Point mutations in an antibody Fv modelled against a DUF7674 family protein

The target was a DUF7674 family protein from Flavobacterium sp.: MKNQITNVYKQAERLAAITKTAIILGNITRAKKCLSVAESLFVSGTKETQNAITNVYVFSISQFIELR

The starting Fv, numbered sequentially along each chain, was: VH: EVQLQQSGPELVKPGASVKISCKASGYTFTDYQMNWVKQSHGKSLEWIGDIDPEDGETSYNQKFKARATLTVDKSSSTAYMELRSLTSEDSAVYYCVKMDDMDPDDKDVEVWGTGTTVTVSS VL: DIVMTQSPASLAVSLGQRATISCRASKSLLDDGLQLLHWYQQKPGQPPKLLIYLAYNLESGVPVRFSGSGSGTDFTLNIHPVEEEDVATYYCQHRQPGSVTFGSGTKLEIK

Predicted structure:
């Protein structure tokens, strides 16, 4: 149980980092693909995956956009 | 292996247009922006713009916005750059570029096309 | 609106010595902890090739005798030891959404 929870949260952190780097570099196609992956994970994921996307990925991206 | 094969050299008159093709192979064409770069006299490098091959969305350098048009054909994995109202200052080598997304865990190598020489002469 | 100035415009270096190429930007290239400065090599008759991305990182297949340093507005490409195959023009580049800017270039020759 704990390893699965930690894994999905780490995956959400990594996806957020990749998304932010793509945005900063102007790689918009790649950023759109990253956002699509996050959406797919939320729609088809477990409750813990949905929590990871909301609380880590969406929060990180929202904070990143707010600071720019 | 990723390759960007461009169309051959163009000799055109002032006021004409040119359309350059760039055929991509060795990667998923719709996963990366296609960029275009001008190089004058083997020296000055200028970015023209980019296009998202999935939906055709474009961004242009302001210097070229009025005269350049970027398009793609997804079925043939081919990108196109059209430049209108040519002058002698447009004589250059033009490159298509699959730019590196700079992700160390999922990184592909950045690839430049073979180059297309355009000569505008009266 | 970023202007990038390279120096020198050309240099000649003996085989085995160090080549040092400078790139200066009109404003800081730091964004979200990343130095958005990249180095390209263009050998005669070939398209440009990415050497170093994000100031310090070697692209795949690039020899370790190439290295990048600097931050903010001042960046350096070092080549040590210089080899015959390094005869080329070197460009710095900055990227951001909707804008890609190249430096003026530095031509390296062997003396």
């Amino acid at each position: 149980m704990k390893n699965q929870i930690t894994n999905v949260y780490k995956q959400a952190e990594r996806l957020a980092a990749i998304t932010k780097t793509a945005i900063i570099l102007g790689n918009i196609t790649r950023a759109k693909k990253c956002l699509s992956v996050a959406e797919s994970l939320f729609v088809s994921g477990t409750k813990e995956t949905q929590n990871a996307i909301t609380n880590v990925y969406v929060f990180s991206i929202s904070q990143f956009i707010e600071l720019r | 292996e990723v390759q960007l094969q461009q169309s051959g050299p163009e000799l055109v008159k002032p006021g004409a247009s040119v359309k350059i093709s760039c055929k991509a192979s060795g990667y998923t064409f719709t996963d990366y922006q296609m960029n275009w770069v001008k190089q004058s006299h083997g020296k000055s490098l200028e970015w023209i713009g980019d296009i998202d091959p999935e939906d055709g969305e474009t961004s242009y350098n302001q210097k070229f916005k009025a005269r350049a048009t970027l398009t793609v054909d997804k079925s043939s994995s081919t990108a196109y750059m059209e430049l209108r109202s040519l002058t002698s200052e447009d004589s250059a080598v033009y490159y298509c570029v699959k730019m590196d997304d700079m992700d160390p865990d999922d990184k592909d190598v950045e690839v430049w096309g073979t180059g297309t020489t355009v000569t505008v002469s009266s | 609106d970023i202007v990038m100035t390279q120096s020198p415009a050309s240099l000649a270096v003996s085989l085995g010595q160090r080549a040092t190429i400078s790139c200066r930007a009109s404003k800081s290239l730091l964004d979200d902890g990343l130095q958005l400065l990249h180095w390209y090599q263009q050998k005669p008759g070939q398209p440009p090739k990415l050497l170093i991305y994000l100031a310090y990182n070697l692209e795949s297949g690039v020899p370790v005798r190439f290295s990048g340093s600097g931050s903010g507005t001042d960046f350096t490409l070092n080549i040590h030891p210089v080899e015959e195959e390094d005869v080329a023009t070197y460009y710095c580049q900055h990227r951001q959404p909707g804008s890609v800017t190249f430096g003026s270039g530095t031509k390296l020759e062997i003396k």

All structures were computed, and every effect on binding reflects a prediction model's judgement of the interface rather than a measurement.

The first mutant combined VH Asp55 to Glu with VL Asp31 to Phe. VH Asp55 had formed a salt bridge with target Lys32, while VL Asp31 lay against target Ile24 and paired with target Arg68. Computed binding went down sharply, and the starting design remained the parent. No reliable pose emerged. Phenylalanine cannot form a salt bridge, which offered one explanation, although the longer acid in VH may also have contributed.

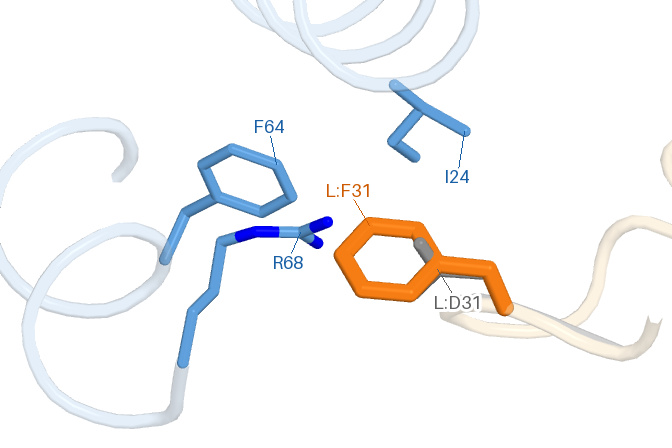
VL Asp31 to Phe, overlaid on the parent's pose near target Ile24, Phe64 and Arg68, with the old side chain gray, the new one orange and target residues blue. The close-ups each come from a single predicted structure, whose polar contacts are dashed; only those that persist from model to model count as bonds in the text.

VH Tyr32 to Leu was paired with VH Pro53 to Arg, in CDR-H1 and CDR-H2 respectively. The tyrosine had rested on target Arg30, and the proline had grazed target Thr29. The pair was predicted to be severely damaging. The Fv could not be placed with confidence, perhaps because arginine brought positive charge toward an already basic surface.

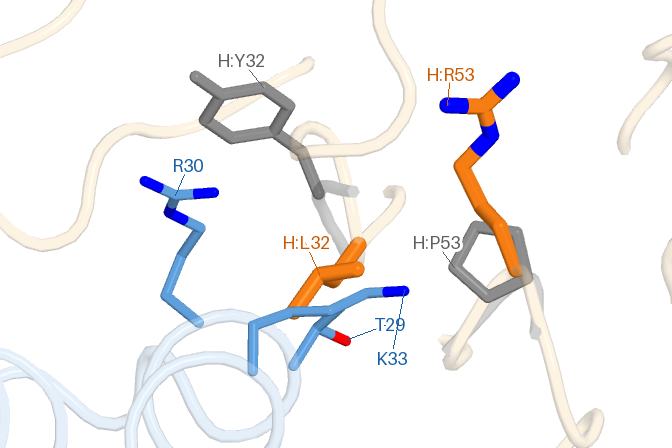
VH Tyr32 to Leu and VH Pro53 to Arg, overlaid on the parent's pose near target Thr29, Arg30 and Lys33.

Another mutant carried VH Thr30 to Ile and VH Asp52 to Asn. The threonine had only brushed target Thr29 and Lys33, whereas the aspartate hydrogen-bonded to target Thr29 and formed a salt bridge with target Lys32. Predicted binding was greatly reduced. The pose became uncertain, plausibly because the neutral amide gave up the attraction to lysine, though neither mutation was tested alone.

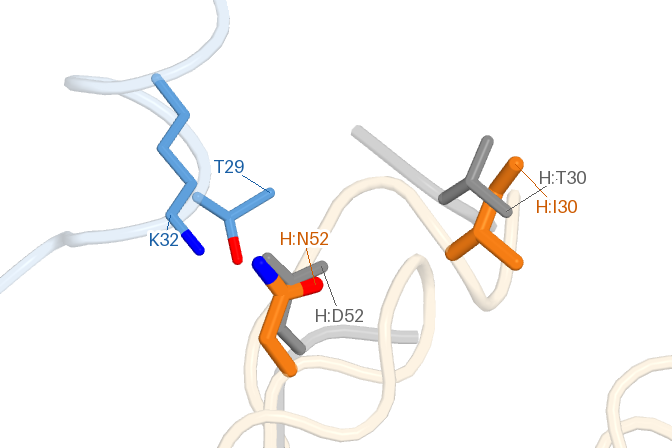
VH Asp52 to Asn and VH Thr30 to Ile, with target Thr29 and Lys32.

VH Tyr32 to Asn, at the position packed against target Arg30, was combined with VL Pro97 to Ala, at a CDR-L3 position resting on target Gly26. This mutant came out ahead in the prediction and became the parent. VH Asn32 only skimmed target Thr29, but VL Ala97 made a main-chain hydrogen bond with the backbone of target Ile24. Elsewhere, VH Asp103 gained a salt bridge with target Arg30, and VL Arg95 settled against target Leu25. Alanine has the backbone NH that proline lacks, which may have allowed the new bond, but the credit belonged to the pair.

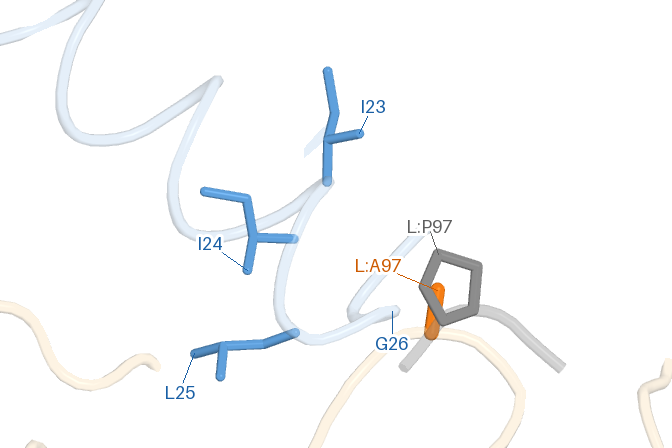
VL Pro97 to Ala, with target Ile23, Ile24, Leu25 and Gly26.

The following mutant joined VH Pro53 to Asn with VL Leu34 to Asn. The proline lay at the margin of target Thr29, and the CDR-L1 leucine packed against target Thr21. Computed binding went down, and the parent was kept. Neither asparagine held a stable contact, and VH Gln33 gained a hydrogen bond to target Thr29 while losing its packing on target Ile28. A short polar side chain was probably a poor substitute for leucine against the helix.

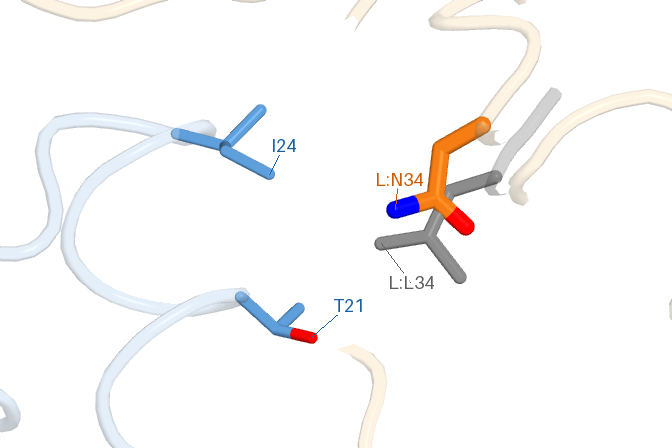
VL Leu34 to Asn, with target Thr21 and Ile24.

VH Asp55 to His and VH Asp103 to Glu each altered an acid. The former had paired with target Lys32, and the latter, in CDR-H3, had contacted target Ile18 and paired with target Arg30. Predicted binding was improved, and both mutations passed into the parent. VH His55 hydrogen-bonded to the lysine, and VH Glu103 preserved both of its predecessor's interactions. VH Gln33 added a hydrogen bond to target Thr29, and VH Met99 came to rest on target Asn27. With VH Asp52 and VH Glu57 already serving the lysine, another acid may have been unnecessary, while glutamate may have reached the arginine more easily.

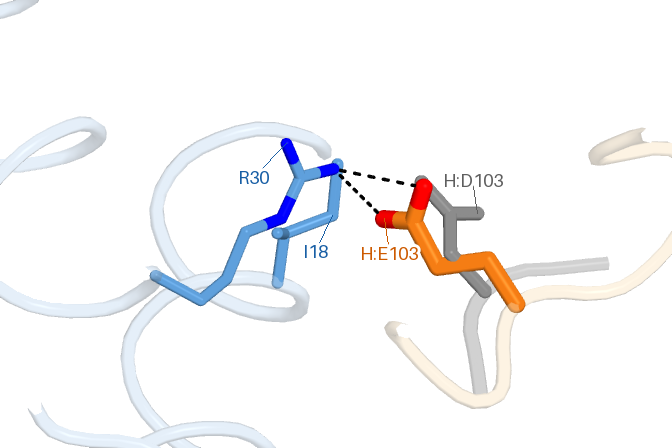
VH Asp103 to Glu, with target Ile18 and Arg30.

VL His38 to Phe was tested with VL Ala97 to Val. The histidine had scarcely reached target Leu25, and the alanine supplied the backbone bond to target Ile24. The mutant was far inferior by the score. VL Phe38 packed on target Leu25 and VL Val97 on target Gly26, but the backbone bond disappeared, as did the hold of VH Gln33 on the target Ile28 backbone and of VH Met99 on target Asn27. Added bulk may have shifted the Fv, a cost that new polar contacts from CDR-H3 did not repay.

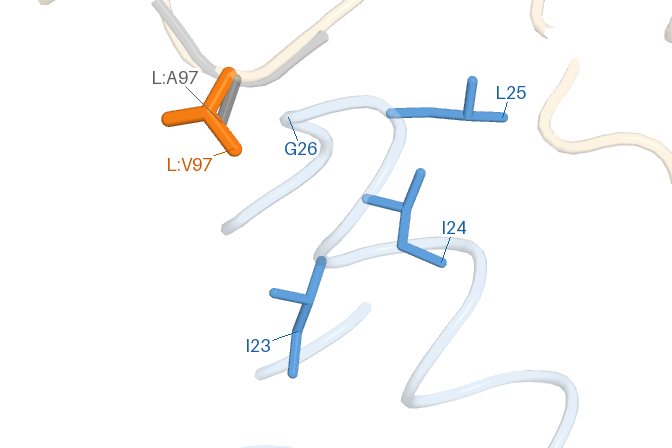
VL Ala97 to Val, with target Ile23, Ile24, Leu25 and Gly26.

VL Leu34 to Gly and VL Leu54 to Ile replaced leucines that had, respectively, packed on target Thr21 and grazed target Leu25. The combination fell far behind in the prediction. No dependable complex was obtained. Glycine removed the packing side chain and may have loosened CDR-L1, although an effect of isoleucine in CDR-L2 could not be excluded.

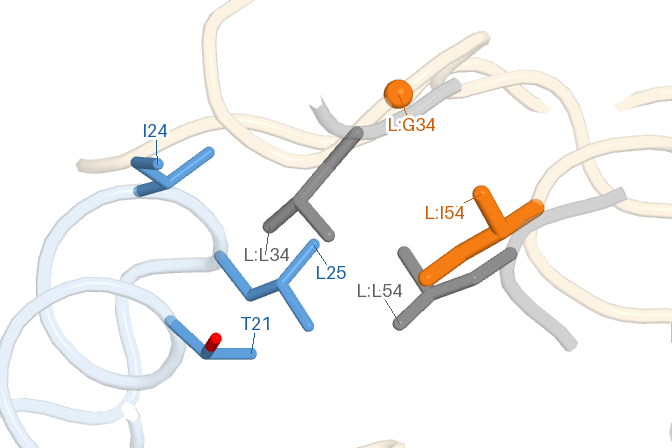
VL Leu34 to Gly and VL Leu54 to Ile, with target Thr21, Ile24 and Leu25.

VH Pro53 to Leu was coupled with VL Gln96 to Leu. Both old residues were peripheral, the proline near target Thr29 and the glutamine near target Ile24, Leu25 and Gly26. Computed binding dropped steeply. The model found no convincing pose, which such light contacts did not explain; altered loop shape was one possibility.

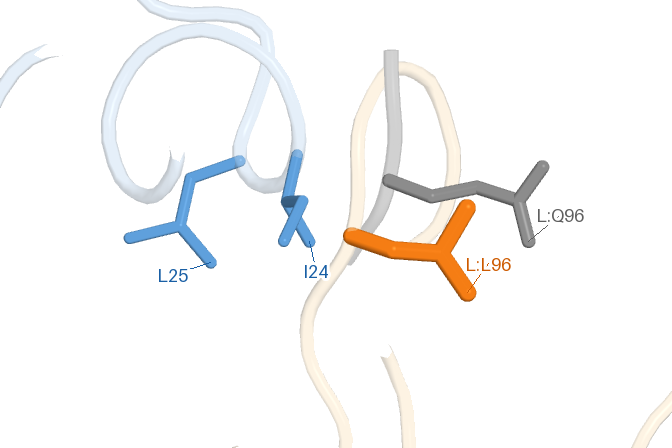
VL Gln96 to Leu, with target Ile24 and Leu25.

VH Asp31 to Ser was then combined with VL Asp31 to Phe. These aspartates had formed salt bridges with target Lys33 and Arg68, respectively. The mutations were predicted to be highly damaging. The serine made only glancing contacts, while the phenylalanine lay against target Ile24 and Arg68. Packing apparently could not compensate for the loss of charge pairing on both chains.

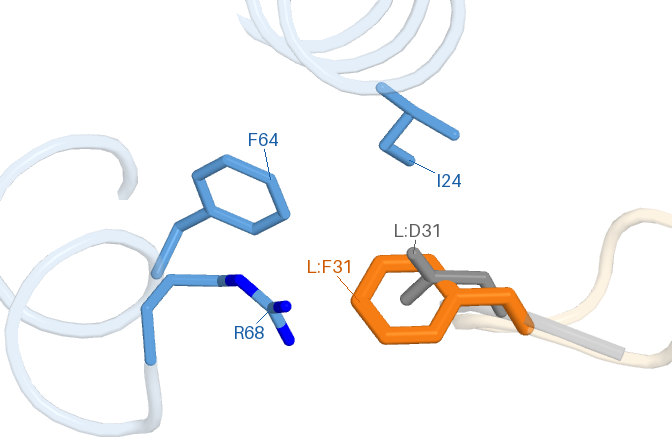
VL Asp31 to Phe, with target Ile24, Phe64 and Arg68.

VH Asp101 to Asn was made alone, at a CDR-H3 residue that packed against target Arg30 and formed a salt bridge with it. The mutation was predicted to be advantageous and was carried forward. Asparagine retained the packing and hydrogen-bonded to target Asn27, while VH Asp105 gained a salt bridge with target Arg14. Because VH Glu103 still paired with the Arg30 side chain, position 101 was probably better used by an amide, which can donate as well as accept hydrogen bonds.

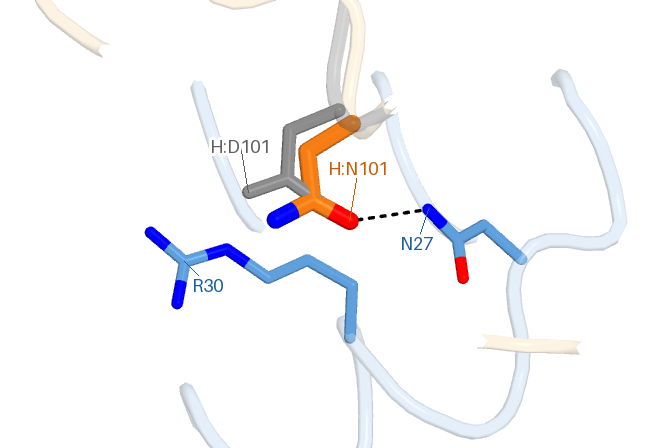
VH Asp101 to Asn, with target Asn27 and Arg30.

VH Glu103 to Trp accompanied VL Leu34 to Ser. The glutamate had engaged target Ile18 and Arg30, and the leucine target Thr21. Predicted binding was strongly reduced. Tryptophan spread over target Ala17, Ile18 and Thr21, serine held no lasting contact, and VH Asn101 lost its bond to target Asn27. Although VH Asp106 took up the salt bridge with target Arg30, the ring and this new pairing seemingly failed to offset the losses.

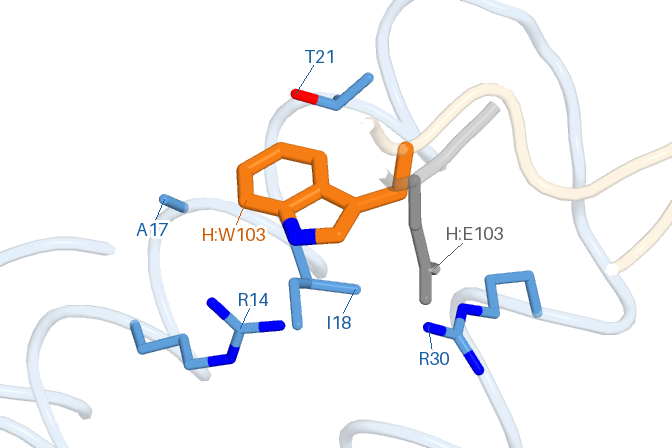
VH Glu103 to Trp, with target Arg14, Ala17, Ile18, Thr21 and Arg30.

VH Asn32 to Gly and VL Leu36 to Val shortened residues that had brushed target Thr29 and packed on target Ile24, respectively. Predicted binding was essentially unchanged, so the parent stayed. Valine only skimmed target Ile24 and Leu25, and several contacts lapsed, including the backbone bond from VL Ala97. A new salt bridge between VH Glu54 and target Lys33 may have balanced these losses.

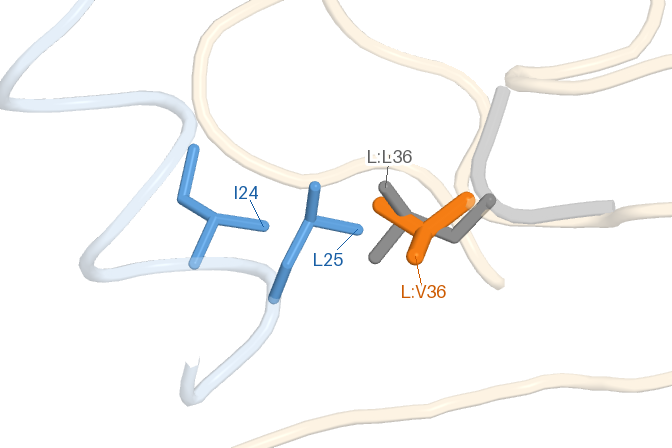
VL Leu36 to Val, with target Ile24 and Leu25.

The single mutation VL Arg95 to Ala truncated a CDR-L3 side chain lying against target Leu25. Computed binding went down by a wide margin. A well-defined pose was no longer found. The arginine's aliphatic stem probably helped cover the leucine, and the side chain may also have supported neighbouring loops.

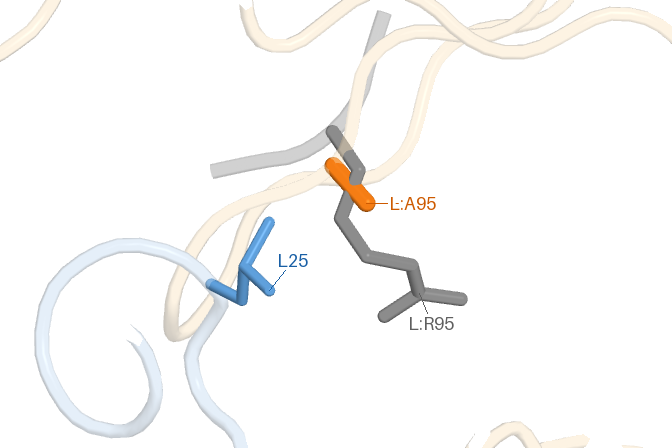
VL Arg95 to Ala, overlaid on the parent's pose near target Leu25.

VL Asp32 to Glu lengthened a CDR-L1 residue in contact with target Ile24 and Phe64. It was predicted to be tolerated but brought no clear gain and was not retained. Glutamate touched the same residues, suggesting that this site had room for either acid.

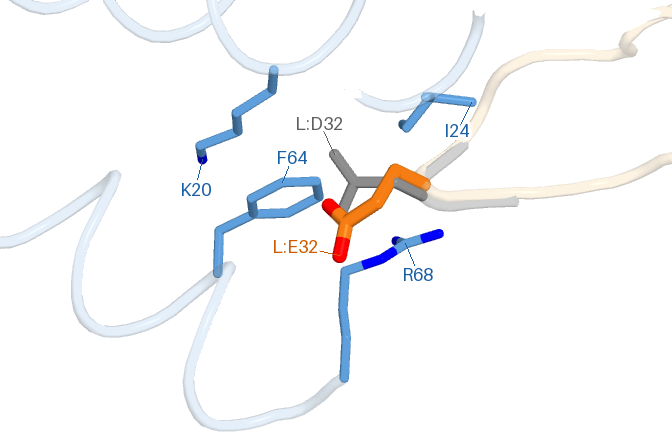
VL Asp32 to Glu, with target Lys20, Ile24, Phe64 and Arg68.

VH Asn101 to Lys was paired with VL Leu36 to Ile. The asparagine had engaged target Asn27 and Arg30, and the leucine target Ile24. The mutant came out far behind in the prediction. Isoleucine preserved its packing, but lysine merely grazed target Leu25. VH Asp100 took over the bond to target Asn27, while VH Gln33, VH Met99 and VL Leu34 each lost a contact. Repulsion between lysine and target Arg30 was a likely cause, though it was not isolated.

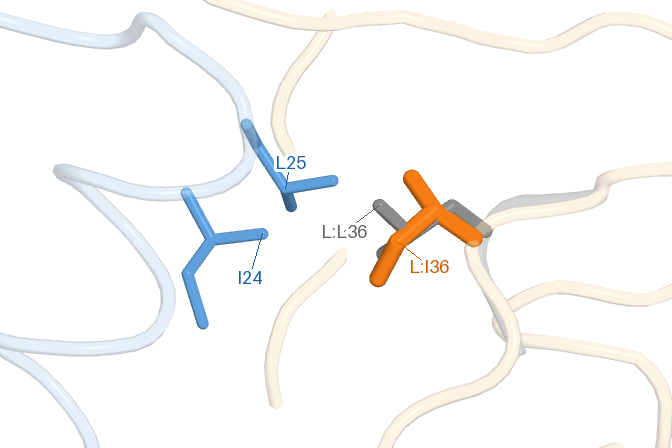
VL Leu36 to Ile, with target Ile24 and Leu25.

VL Leu34 to Phe, made alone, enlarged the side chain resting on target Thr21. It was inferior by the score and was not adopted. The ring packed on target Ile24 instead, and VH Asp105 lost its salt bridge with target Arg14. Together with the asparagine, glycine and serine mutants, this suggested that reaching the threonine depended on leucine's shape as well as its hydrophobicity.

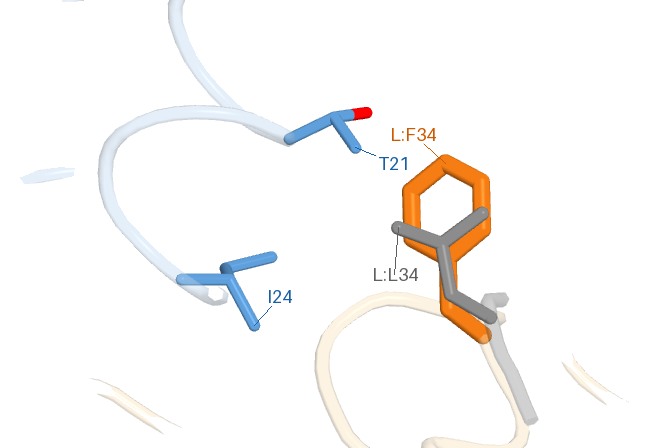
VL Leu34 to Phe, with target Thr21 and Ile24.

The best design therefore carried VH Tyr32 to Asn, VH Asp55 to His, VH Asp101 to Asn, VH Asp103 to Glu and VL Pro97 to Ala. Its interface was modelled with confidence, and its predicted binding was far superior to that of the starting Fv.

Its sequence was: VH: EVQLQQSGPELVKPGASVKISCKASGYTFTDNQMNWVKQSHGKSLEWIGDIDPEHGETSYNQKFKARATLTVDKSSSTAYMELRSLTSEDSAVYYCVKMDNMEPDDKDVEVWGTGTTVTVSS VL: DIVMTQSPASLAVSLGQRATISCRASKSLLDDGLQLLHWYQQKPGQPPKLLIYLAYNLESGVPVRFSGSGSGTDFTLNIHPVEEEDVATYYCQHRQAGSVTFGSGTKLEIK

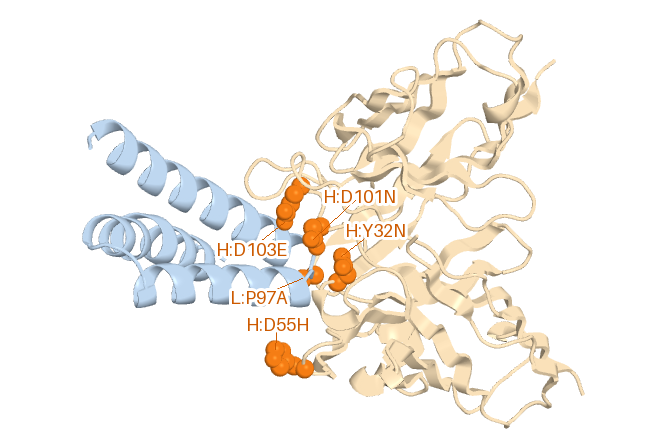
The final complex, with the target pale blue, the Fv pale orange and side chains that differ from the start as orange spheres.

Overall, the predictions favored a binder that met the target's basic residues with acids: VH Asp31 for Lys33, VH Asp52 and VH Glu57 for Lys32, VH Glu103 for Arg30, VH Asp105 for Arg14 and VL Asp31 for Arg68. Where another acid already served the same target residue, neutral hydrogen-bonding side chains were preferred, clearly at VH 101 and possibly at VH 55. VH Gln33 bonded along the target backbone at Gly26, Ile28 and Thr29, and a small residue at VL 97 suited the approach to the target Ile24 backbone. Target Thr21, Ile24 and Leu25 were covered by the aliphatic portions of VL Leu34, VL Leu36, VL Arg95 and VH Met102, although VL 36 allowed some latitude.

The predictions disfavored truncating VL Arg95 or replacing VL Leu34. On the weaker evidence of paired mutations, they also argued against exchanging salt-bridging acids for aromatic rings, removing the charge of VH Asp52, replacing VH Pro53, adding bulk near target Leu25 and Gly26, and placing positive charge beside target Arg30.